What a binder needs to hold a NifU N-terminal domain

The target is the NIF system FeS cluster assembly NifU N-terminal domain-containing protein, from a marine sediment metagenome.

Target sequence: MKNLNSNLILHFKKPHNFGEISCPDAVGKSGRPECPGNIIFTARINKNIIRDIKFKASGCSYTIAAASYLTTLSKNKDILKSTLITGKEIEKYLGKFPEGKRYVLDAAIHTLQNLISDYISKSHTENIL

Starting binder, a minibinder: DSDYYVFELVYGDDELRVKVPKSEISLDFPSIRRLVRRYLGQLGVEEEEDEEDWVMVRFEDDDGDFQAYFFPISAVLNN

The predicted pose of the binder on its target:
């Protein structure tokens, strides 16, 4: 509590964009949503811009806050620019993650990259047809 | 060192703070899901609610880490 960054506490207690996009244009997963540490993103993507994005996750405050903040960073952002978001950028706002929690940064970013890969795969297939 | 866990059960804008003796509950998903089921009425959740809705449970574990578990209403009602 008093050892946690105030922005991290806010994103943990009042997560931004929690939920699921109906009929999403892309889905990114890191496992099952009921398992601690797993994150799912669903997004509305139009003209290669993430117009809306939501997450489901369970886990520690670092997992919830990282997923929550990452949705705010990627919303209304070009998919290619979204692939450039780093763990250091997340830590600049949420505070430094302890060594034992740094894997959370990689998991959140990887899940966003999986979302973008899913979109690209679907868009490429549609353009061919 | 407390003999109680404090659980914050959150549904929409509603939040309920529940103290449970540590001897009476484990911090696993099934045990906390049963806690959620016990308090659904006080959270304003109807049994006919959309199964896509969730209850968030926040708590501090035995290692001092803050956790949030999310329970879909369907999972709480069906278990």
């Amino acid at each position: 509590m008093k050892n946690l960054n105030s922005n991290l506490i806010l994103h943990f207690k009042k997560p931004h964009n929690f939920g699921e996009i109906s009929c999403p244009d892309a889905v990114g997963k890191s496992g099952r949503p009921e398992c601690p540490g797993n994150i799912i993103f669903t997004a509305r993507i139009n003209k290669n811009i993430i117009r809306d994005i939501k997450f489901k996750a369970s886990g520690c405050s670092y997992t919830i806050a990282a997923a929550s903040y990452l949705t705010t960073l990627s919303k209304n952002k070009d998919i290619l620019k979204s692939t450039l978001i780093t763990g250091k950028e997340i830590e600049k706002y949420l505070g430094k993650f302890p060594e034992g929690k740094r894997y959370v940064l990689d998991a959140a970013i990887h899940t966003l990259q999986n979302l973008i890969s899913d979109y690209i795969s679907k868009s490429h297939t549609e353009n061919i047809l | 060192d407390s003999d109680y866990y404090v659980f914050e059960l959150v549904y929409g804008d509603d939040e309920l703070r529940v103290k449970v003796p540590k001897s009476e509950i484990s911090l696993d998903f099934p045990s906390i899901r049963r806690l959620v089921r016990r308090y659904l009425g006080q959270l304003g959740v109807e049994e006919e609610e959309d199964e896509e809705d969730w209850v968030m449970v926040r708590f501090e574990d035995d290692d001092g880490d803050f956790q949030a578990y999310f329970f879909p209403i369907s999972a709480v009602l069906n278990n």

No binding was measured for anything described here: the structures and the outcomes alike are computed predictions.

We begin with Phe66 to Gln. Introduced into the binder, this swap gives a predicted affinity that is compromised, so the starting design stays as the reference. Phe66 sits in the binder's fourth strand, where its ring packs on the target's Met1, Leu4 and Phe12, while its backbone pairs with the backbone of the target's Ser61. Gln66 keeps the backbone pairing and the contact with Phe12, but loses Met1 and Leu4. The likely reason is that a polar side chain is a poor replacement for an aromatic ring on a greasy patch. Small packing gains by Tyr69 and Phe70 do not make up for it in the prediction.

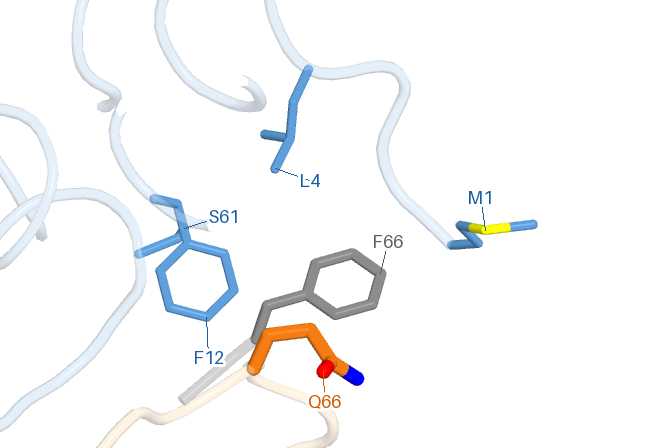
Phe66 to Gln, with the old side chain in gray, the new one in orange and the target's Met1, Leu4, Phe12 and Ser61 in blue. Dashes in these pictures mark polar contacts in a single prediction; some don't hold up in repeat predictions, and the text doesn't count them.

Next, Asp65 to Asn. For this variant, the interface with the target is predicted to bind much worse, and the reference is unchanged. Asp65, also in the fourth strand, forms a salt bridge with the target's Lys101. Asn is nearly the same size but carries no charge, so it cannot form that salt bridge. The model no longer settles on a reliable placement for the variant, so its new contacts cannot be read. Since this is the only swap, the large predicted loss belongs to it, and the missing negative charge is the probable cause.

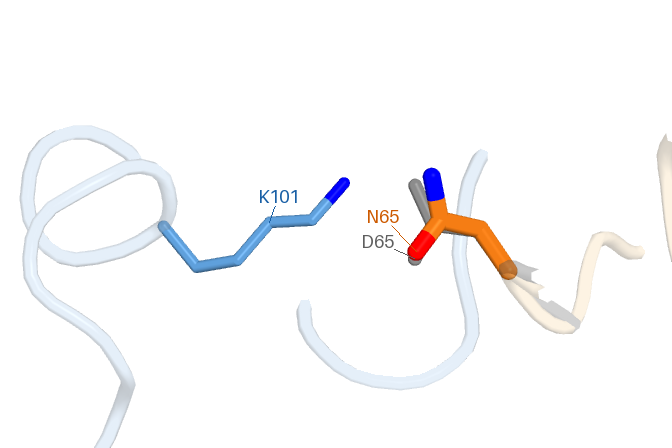
Asp65 to Asn, laid onto the earlier design's pose, with the target's Lys101.

Now two swaps together, Ser2 to Pro and Gln67 to Asn. If the binder is edited by this pair, it is predicted to bind the target more strongly, and the variant becomes the new reference. Residue 2 lies in a loop and has no steady contact with the target before or after. Residue 67 is in the fourth strand. Gln67 packs on the target's Cys60 and its side chain hydrogen-bonds to the backbone there; Asn67 keeps both and also packs on Gly59. The shorter amide may simply fit closer here. The contacts point to position 67, but the swaps were not separated, so Pro2 may contribute too.

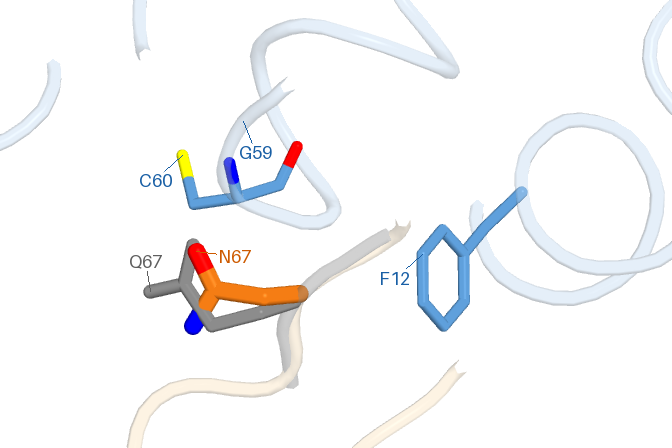
Gln67 to Asn, with the target's Phe12, Gly59 and Cys60.

Phe70 to Ser follows. Introduced into the binder, it gives a predicted affinity that is compromised, and the reference stays. Phe70, in the fourth strand, packs on the target's Pro15 and Phe18, and its backbone hydrogen-bonds to Ser58. Ser70 keeps that backbone bond, and its side chain adds a hydrogen bond to the backbone of Ala57, but contact with Pro15 is gone. Elsewhere the binder's Arg33 gains a salt bridge with the target's Glu34, and Trp54 picks up contacts with Glu20 and Lys56. The variant still ranks lower, probably because so small a side chain gives up too much hydrophobic surface.

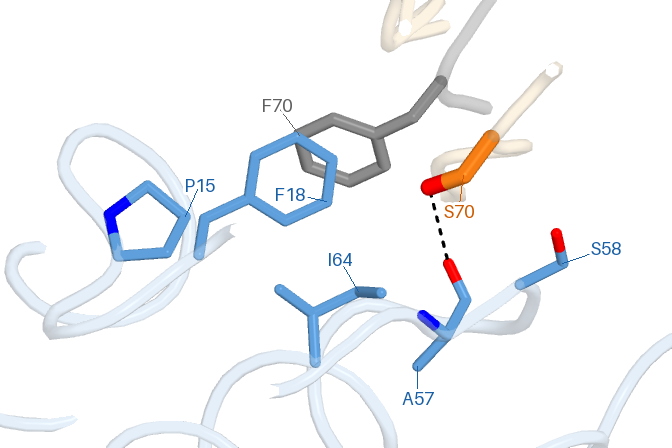
Phe70 to Ser, with the target's Pro15, Phe18, Ala57, Ser58 and Ile64.

The next variant changes two neighbors, Tyr69 to Phe and Phe70 to Tyr. For this variant, the interface with the target is predicted to bind better, and it becomes the reference. Phe69 packs on the target's Pro36 and Ser58, just as Tyr69 does. Tyr70 packs on Phe18, Lys56 and Ala57, giving up Pro15, and keeps its backbone hydrogen bond to Ser58. Arg33 now pairs with the target's Glu34, and Trp54 reaches Gly19 and Lys56, while Arg58 no longer packs on Lys13. A ring with a polar hydroxyl may suit this mixed surface, but the pair alone cannot say which swap helps.

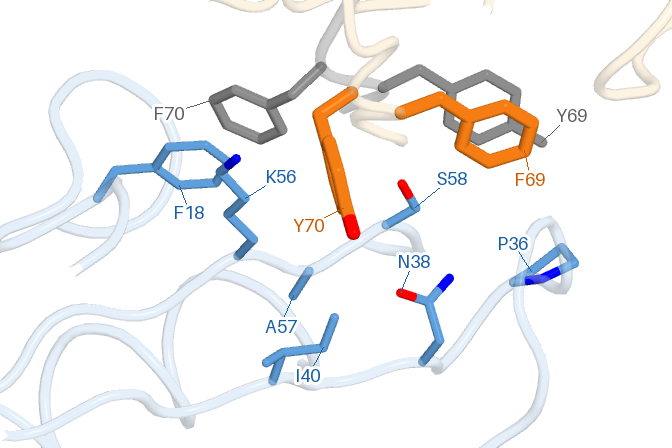
Tyr69 to Phe and Phe70 to Tyr, with the target's Phe18, Pro36, Asn38, Ile40, Lys56, Ala57 and Ser58.

Consider Asn67 to Arg with Tyr70 to Val. If the binder is edited this way, it is predicted to bind the target much less strongly, and the reference stays. In the reference, Asn67 packs on the target's Gly59 and Cys60 and hydrogen-bonds to the backbone of Cys60, while Tyr70 covers Phe18, Lys56 and Ala57. The variant has no dependable modelled placement, so neither new side chain can be assigned a contact. Arg is much larger and charged, and Val lacks a ring; either change could plausibly hurt, and the blame cannot be divided.

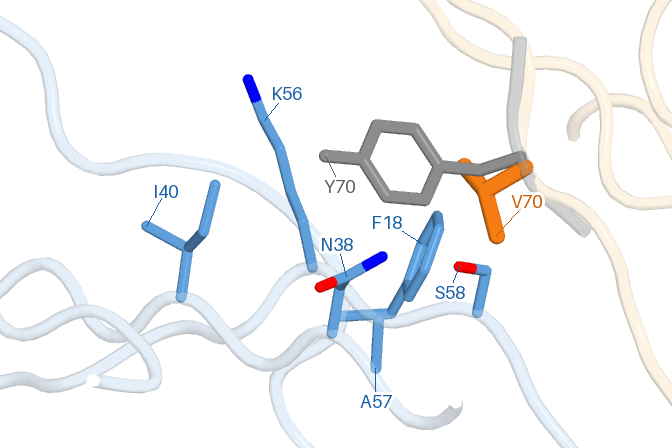
Tyr70 to Val, with the target's Phe18, Asn38, Ile40, Lys56, Ala57 and Ser58.

Phe69 to Tyr puts back the residue that the starting design had at this position. Introduced into the binder, it gives a predicted affinity that is improved, and the variant becomes the reference. Tyr69 keeps the packing on the target's Pro36 and Ser58 and adds Gly59. The extra hydroxyl is the only chemical difference, so it probably accounts for the gain. There is a second lesson. This reference differs from the one before the paired swap at 69 and 70 only by Tyr in place of Phe70, and it ranks higher. Tyr70 is therefore the helpful half of that pair, as predicted, and Phe69 is not.

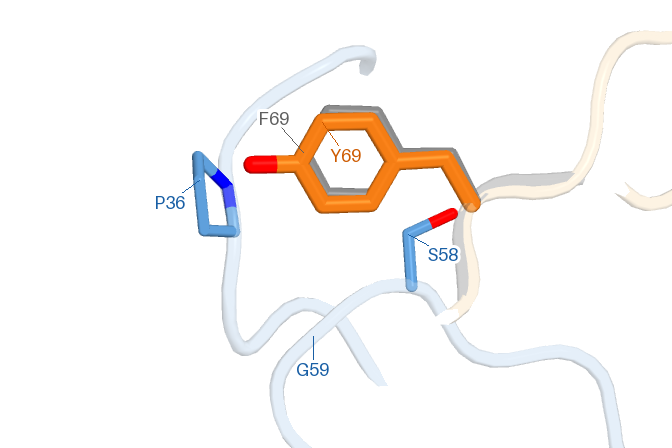
Phe69 to Tyr, with the target's Pro36, Ser58 and Gly59.

Take Ala68 to Leu with Tyr70 to Phe. For this variant, the interface with the target is predicted to bind much worse, and the reference holds. Ala68 packs on the target's Phe12 and Ile64, and its backbone pairs with that of Gly59. No trustworthy pose emerges for the variant, so the fate of these contacts is unknown. Phe70 was already the weaker choice in the earlier comparison, yet it was compatible with a well-defined interface. That makes the bulkier Leu68 a suspect, though it was not tested alone.

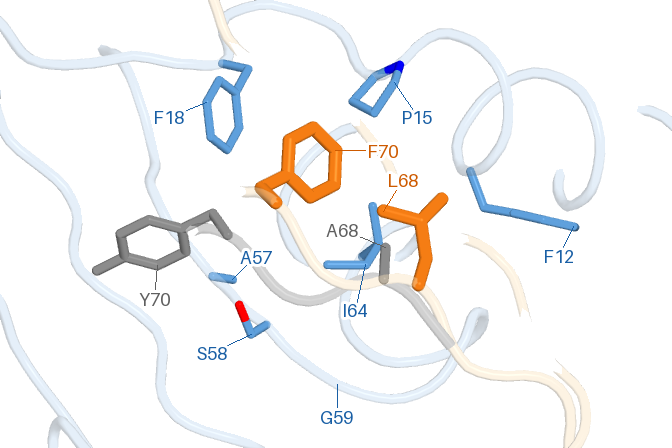
Ala68 to Leu and Tyr70 to Phe, with the target's Phe12, Pro15, Phe18, Ala57, Ser58, Gly59 and Ile64.

Next come Val55 to Leu and Phe66 to Leu. If the binder carries both, it is predicted to bind the target much less strongly, and the reference stays. Residue 55, in the third strand, has no steady target contact with either side chain. Leu66 keeps Phe12 and the backbone pairing with Ser61 but loses Met1. Further away, Arg33 loses its salt bridge with Glu34, Trp54 loses Lys56 and Tyr69 loses Gly59. Leu is hydrophobic but has no aromatic ring, which may matter at 66; the part played by Leu55 remains open.

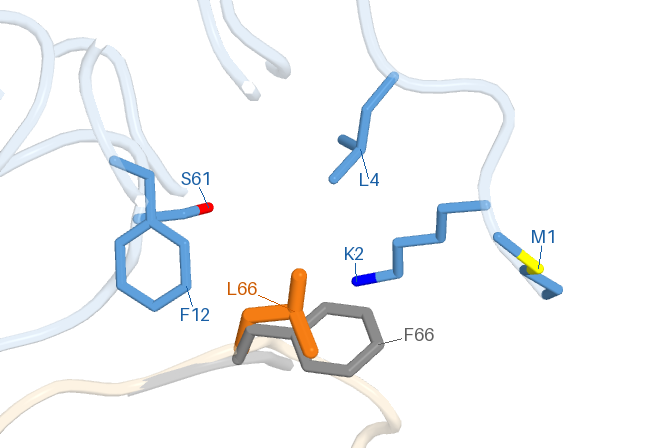
Phe66 to Leu, with the target's Met1, Lys2, Leu4, Phe12 and Ser61.

Tyr11 to Arg is now combined with Tyr70 to Ser. Introduced into the binder, the pair gives a predicted affinity that is severely compromised, and the reference is kept. Residue 11, in the first strand, has no steady target contact before or after. Ser70 still packs on Phe18 and hydrogen-bonds to the backbone of Ala57, but loses the packing on Lys56 and Ala57. Trp54 loses Gly19, Asn67 loses its hydrogen bond to Cys60, and Tyr69 loses Ser58. The small Ser70 is a likely contributor, as Ser also ranked below Phe here, but Arg11 cannot be cleared.

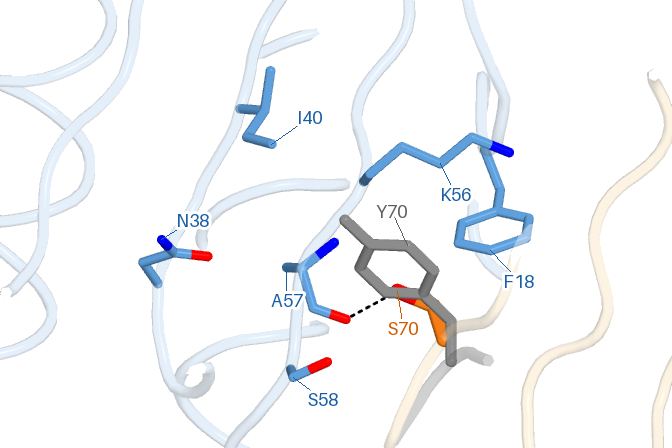
Tyr70 to Ser, with the target's Phe18, Asn38, Ile40, Lys56, Ala57 and Ser58.

The same swap at 70 returns with a different partner: Tyr70 to Ser and Pro72 to Ser. For this variant, the interface with the target is predicted to bind much worse, and the reference stays. Residue 72, at the fourth strand, makes no steady target contact in either form. Ser70 again keeps Phe18 and loses its packing on Lys56 and Ala57. Asp65 loses its salt bridge with Lys101, and Tyr69 loses Gly59. Trp54 gains a hydrogen bond to Glu20 and Met56 gains Pro15, without rescuing the prediction. Loss of the large ring at 70 is again a reasonable partial explanation.

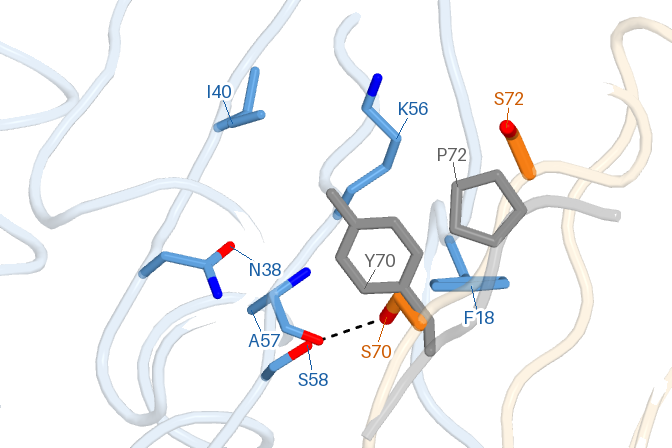
Tyr70 to Ser and Pro72 to Ser, with the target's Phe18, Asn38, Ile40, Lys56, Ala57 and Ser58.

Now Ala68 to Ile and Tyr70 to Trp. If the binder is edited by both, it is predicted to bind the target much less strongly, and the reference is unchanged. Both new side chains are larger than the ones they replace. The modelled complex is too uncertain to show what they touch. Excess bulk against Phe12 and Ile64, near residue 68, or against Phe18, Lys56 and Ala57, near residue 70, would fit the result, but the two sites cannot be told apart.

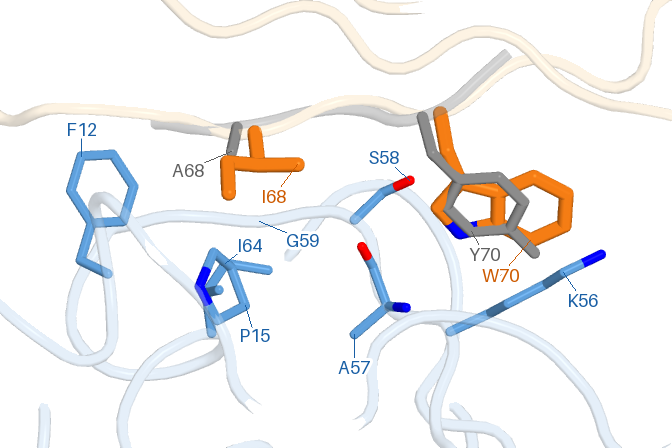
Ala68 to Ile and Tyr70 to Trp, with the target's Phe12, Pro15, Lys56, Ala57, Ser58, Gly59 and Ile64.

Phe29 to Leu is paired with Phe66 to Asp. Introduced into the binder, these swaps give a predicted affinity that is severely compromised, so the reference stays. Phe29, in the first helix, packs on the target's Glu34, Cys35, Pro36 and Ser58; Leu29 keeps all but Ser58. Asp66 retains Phe12 and the backbone pairing with Ser61 but loses Met1. The salt bridge between Arg33 and Glu34 also disappears. A charged side chain in place of the ring at 66 is a probable problem, although Leu29 may share in the loss.

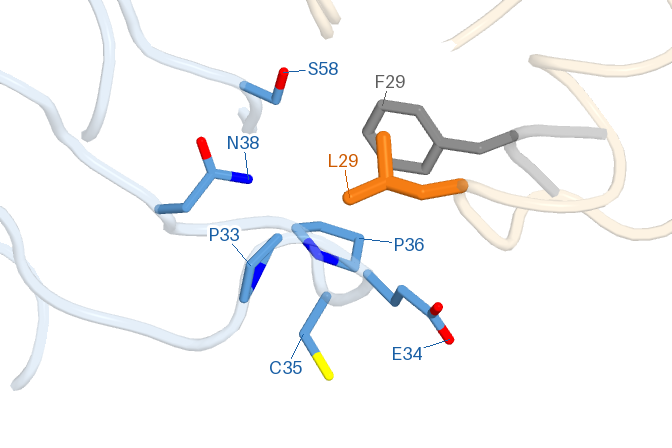
Phe29 to Leu, with the target's Pro33, Glu34, Cys35, Pro36, Asn38 and Ser58.

Phe29 to Leu appears again, this time with Met56 to Ile. For this variant, the interface with the target is predicted to bind much worse, and the reference stands. Leu29 now has only a marginal contact with Pro36. Met56, in the third strand, packs on the target's Phe18, whereas Ile56 has no steady contact. Both replacements are still hydrophobic, so greasiness alone does not seem to be enough; size and shape probably matter. Which swap costs more is unresolved.

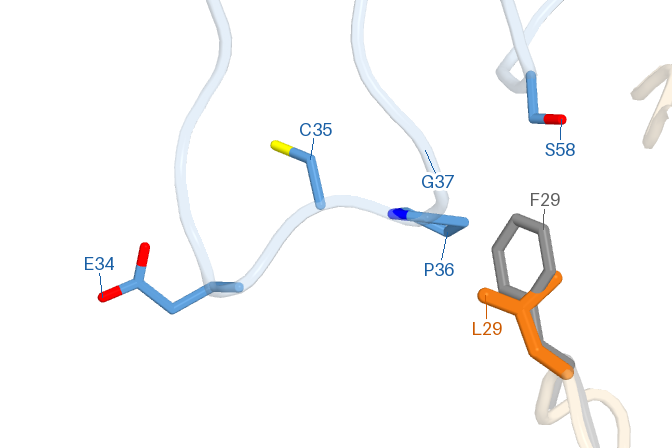
Phe29 to Leu, with the target's Glu34, Cys35, Pro36, Gly37 and Ser58.

Tyr69 to Ser and Tyr70 to Ser remove neighboring rings. If the binder is edited this way, it is predicted to bind the target much less strongly, and the reference stays. Tyr69 packs on Pro36, Ser58 and Gly59, and Tyr70 on Phe18, Lys56 and Ala57. With both gone, the binder has no reliable modelled position on the target. Losing that much aromatic surface at once is the likely reason, though the share of each position is unknown.

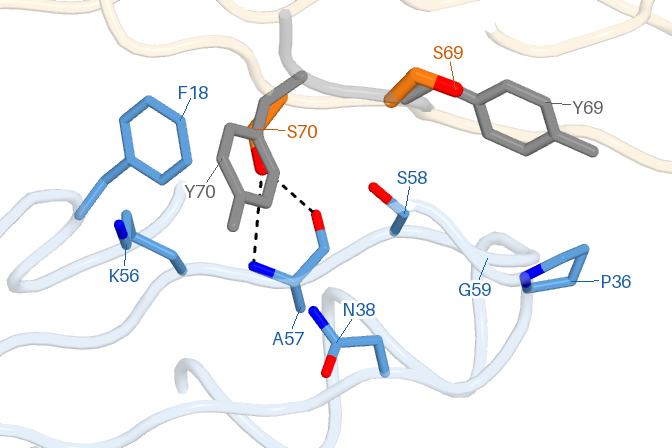
Tyr69 to Ser and Tyr70 to Ser, with the target's Phe18, Pro36, Asn38, Lys56, Ala57, Ser58 and Gly59.

Phe29 to Ser comes with Tyr69 to Gln. Introduced into the binder, the pair gives a predicted affinity that is severely compromised, and the reference is retained. Both original rings pack on the target's Pro36 and Ser58, one from the helix and one from the strand. Their replacements are polar and not aromatic, which probably suits this surface poorly. The predicted pose is not dependable enough to follow individual contacts, or to separate the two effects.

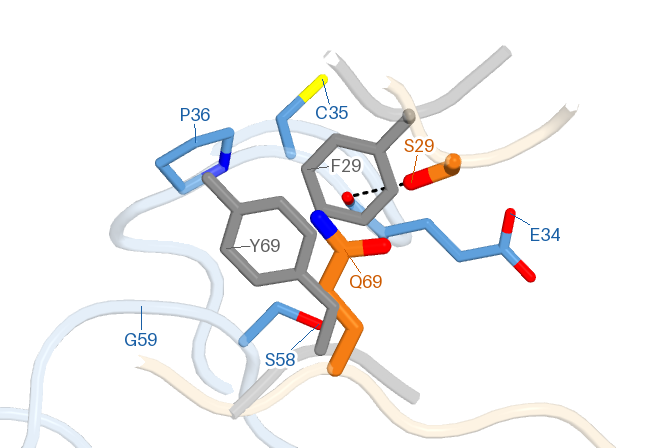
Phe29 to Ser and Tyr69 to Gln, with the target's Glu34, Cys35, Pro36, Ser58 and Gly59.

Finally, Asn67 to Asp and Tyr69 to Phe. For this variant, the interface with the target is predicted to bind much worse, and the reference is kept. Asn67 packs on Gly59 and Cys60 and hydrogen-bonds to the backbone of Cys60; what Asp67 does is unclear, because the modelled pose is unreliable. Phe69 had already ranked below Tyr69, but it was then compatible with a well-defined interface. The added negative charge at 67 is therefore a likely contributor, though not an isolated one.

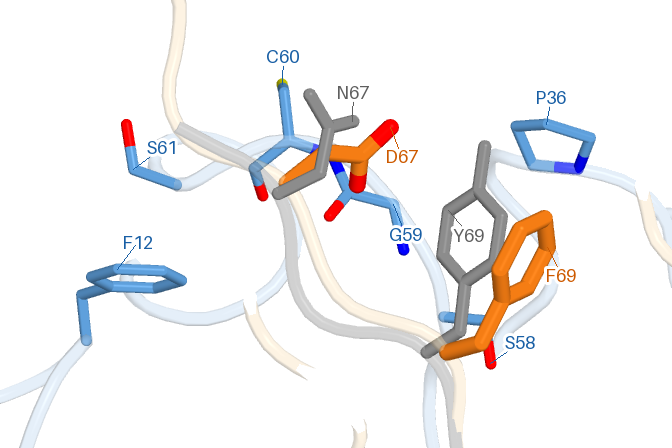
Asn67 to Asp and Tyr69 to Phe, laid onto the earlier design's pose, with the target's Phe12, Pro36, Ser58, Gly59, Cys60 and Ser61.

The overall best is thus the variant reached when Tyr69 was restored. It differs from the starting design by Pro2, Asn67 and Tyr70, and its predicted affinity is far better.

Final binder: DPDYYVFELVYGDDELRVKVPKSEISLDFPSIRRLVRRYLGQLGVEEEEDEEDWVMVRFEDDDGDFNAYYFPISAVLNN

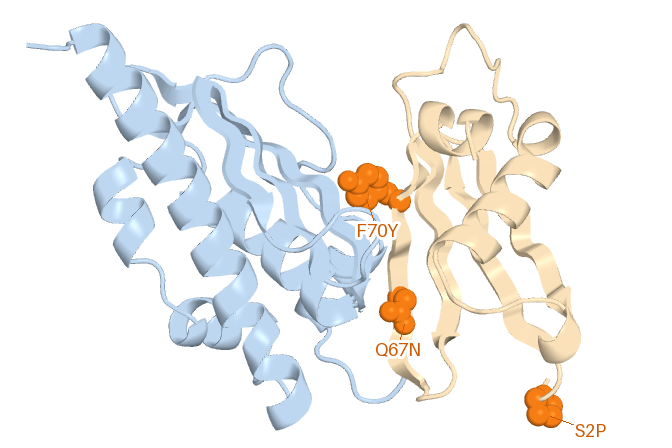
The whole final complex, with the target in pale blue, the binder in pale orange and the side chains that differ from the start as orange spheres.

What does this target want from a binder? The predictions favor a fourth strand that pairs along the target's Ser58 to Ser61 and carries a different kind of side chain at each position. Position 65 should be acidic, to meet Lys101; neutral Asn alone brings a large predicted loss. Position 66 favors Phe, over Met1 and Phe12: Gln alone is worse, and Leu and Asp both appear in much weaker pairs. Position 67 favors a short, neutral amide beside Gly59 and Cys60, though Asn arrived together with Pro2, and Arg and Asp were tried only in combinations. Position 68 probably needs to stay small, since both pairs with a bulkier residue there fail, but neither isolates it.

Position 69 favors Tyr over Phe, against Pro36, Ser58 and Gly59. Position 70 also favors Tyr over Phe, against Phe18, Lys56 and Ala57, and Ser alone is worse than Phe. On the helix, Phe29 appears to suit Pro36 and its neighbors, and in the third strand Met56 appears to suit Phe18, but their replacements were always tested in pairs. Arg33, Trp54 and Arg58 also touch the target in the final model; they were never changed, so their importance is untested.

The predictions advise against removing the charge that faces Lys101, putting polar or small side chains where rings cover the target, and adding bulk at 68 without testing it alone. They also show the value of undoing a swap: restoring Tyr69 revealed which half of an earlier pair was helping.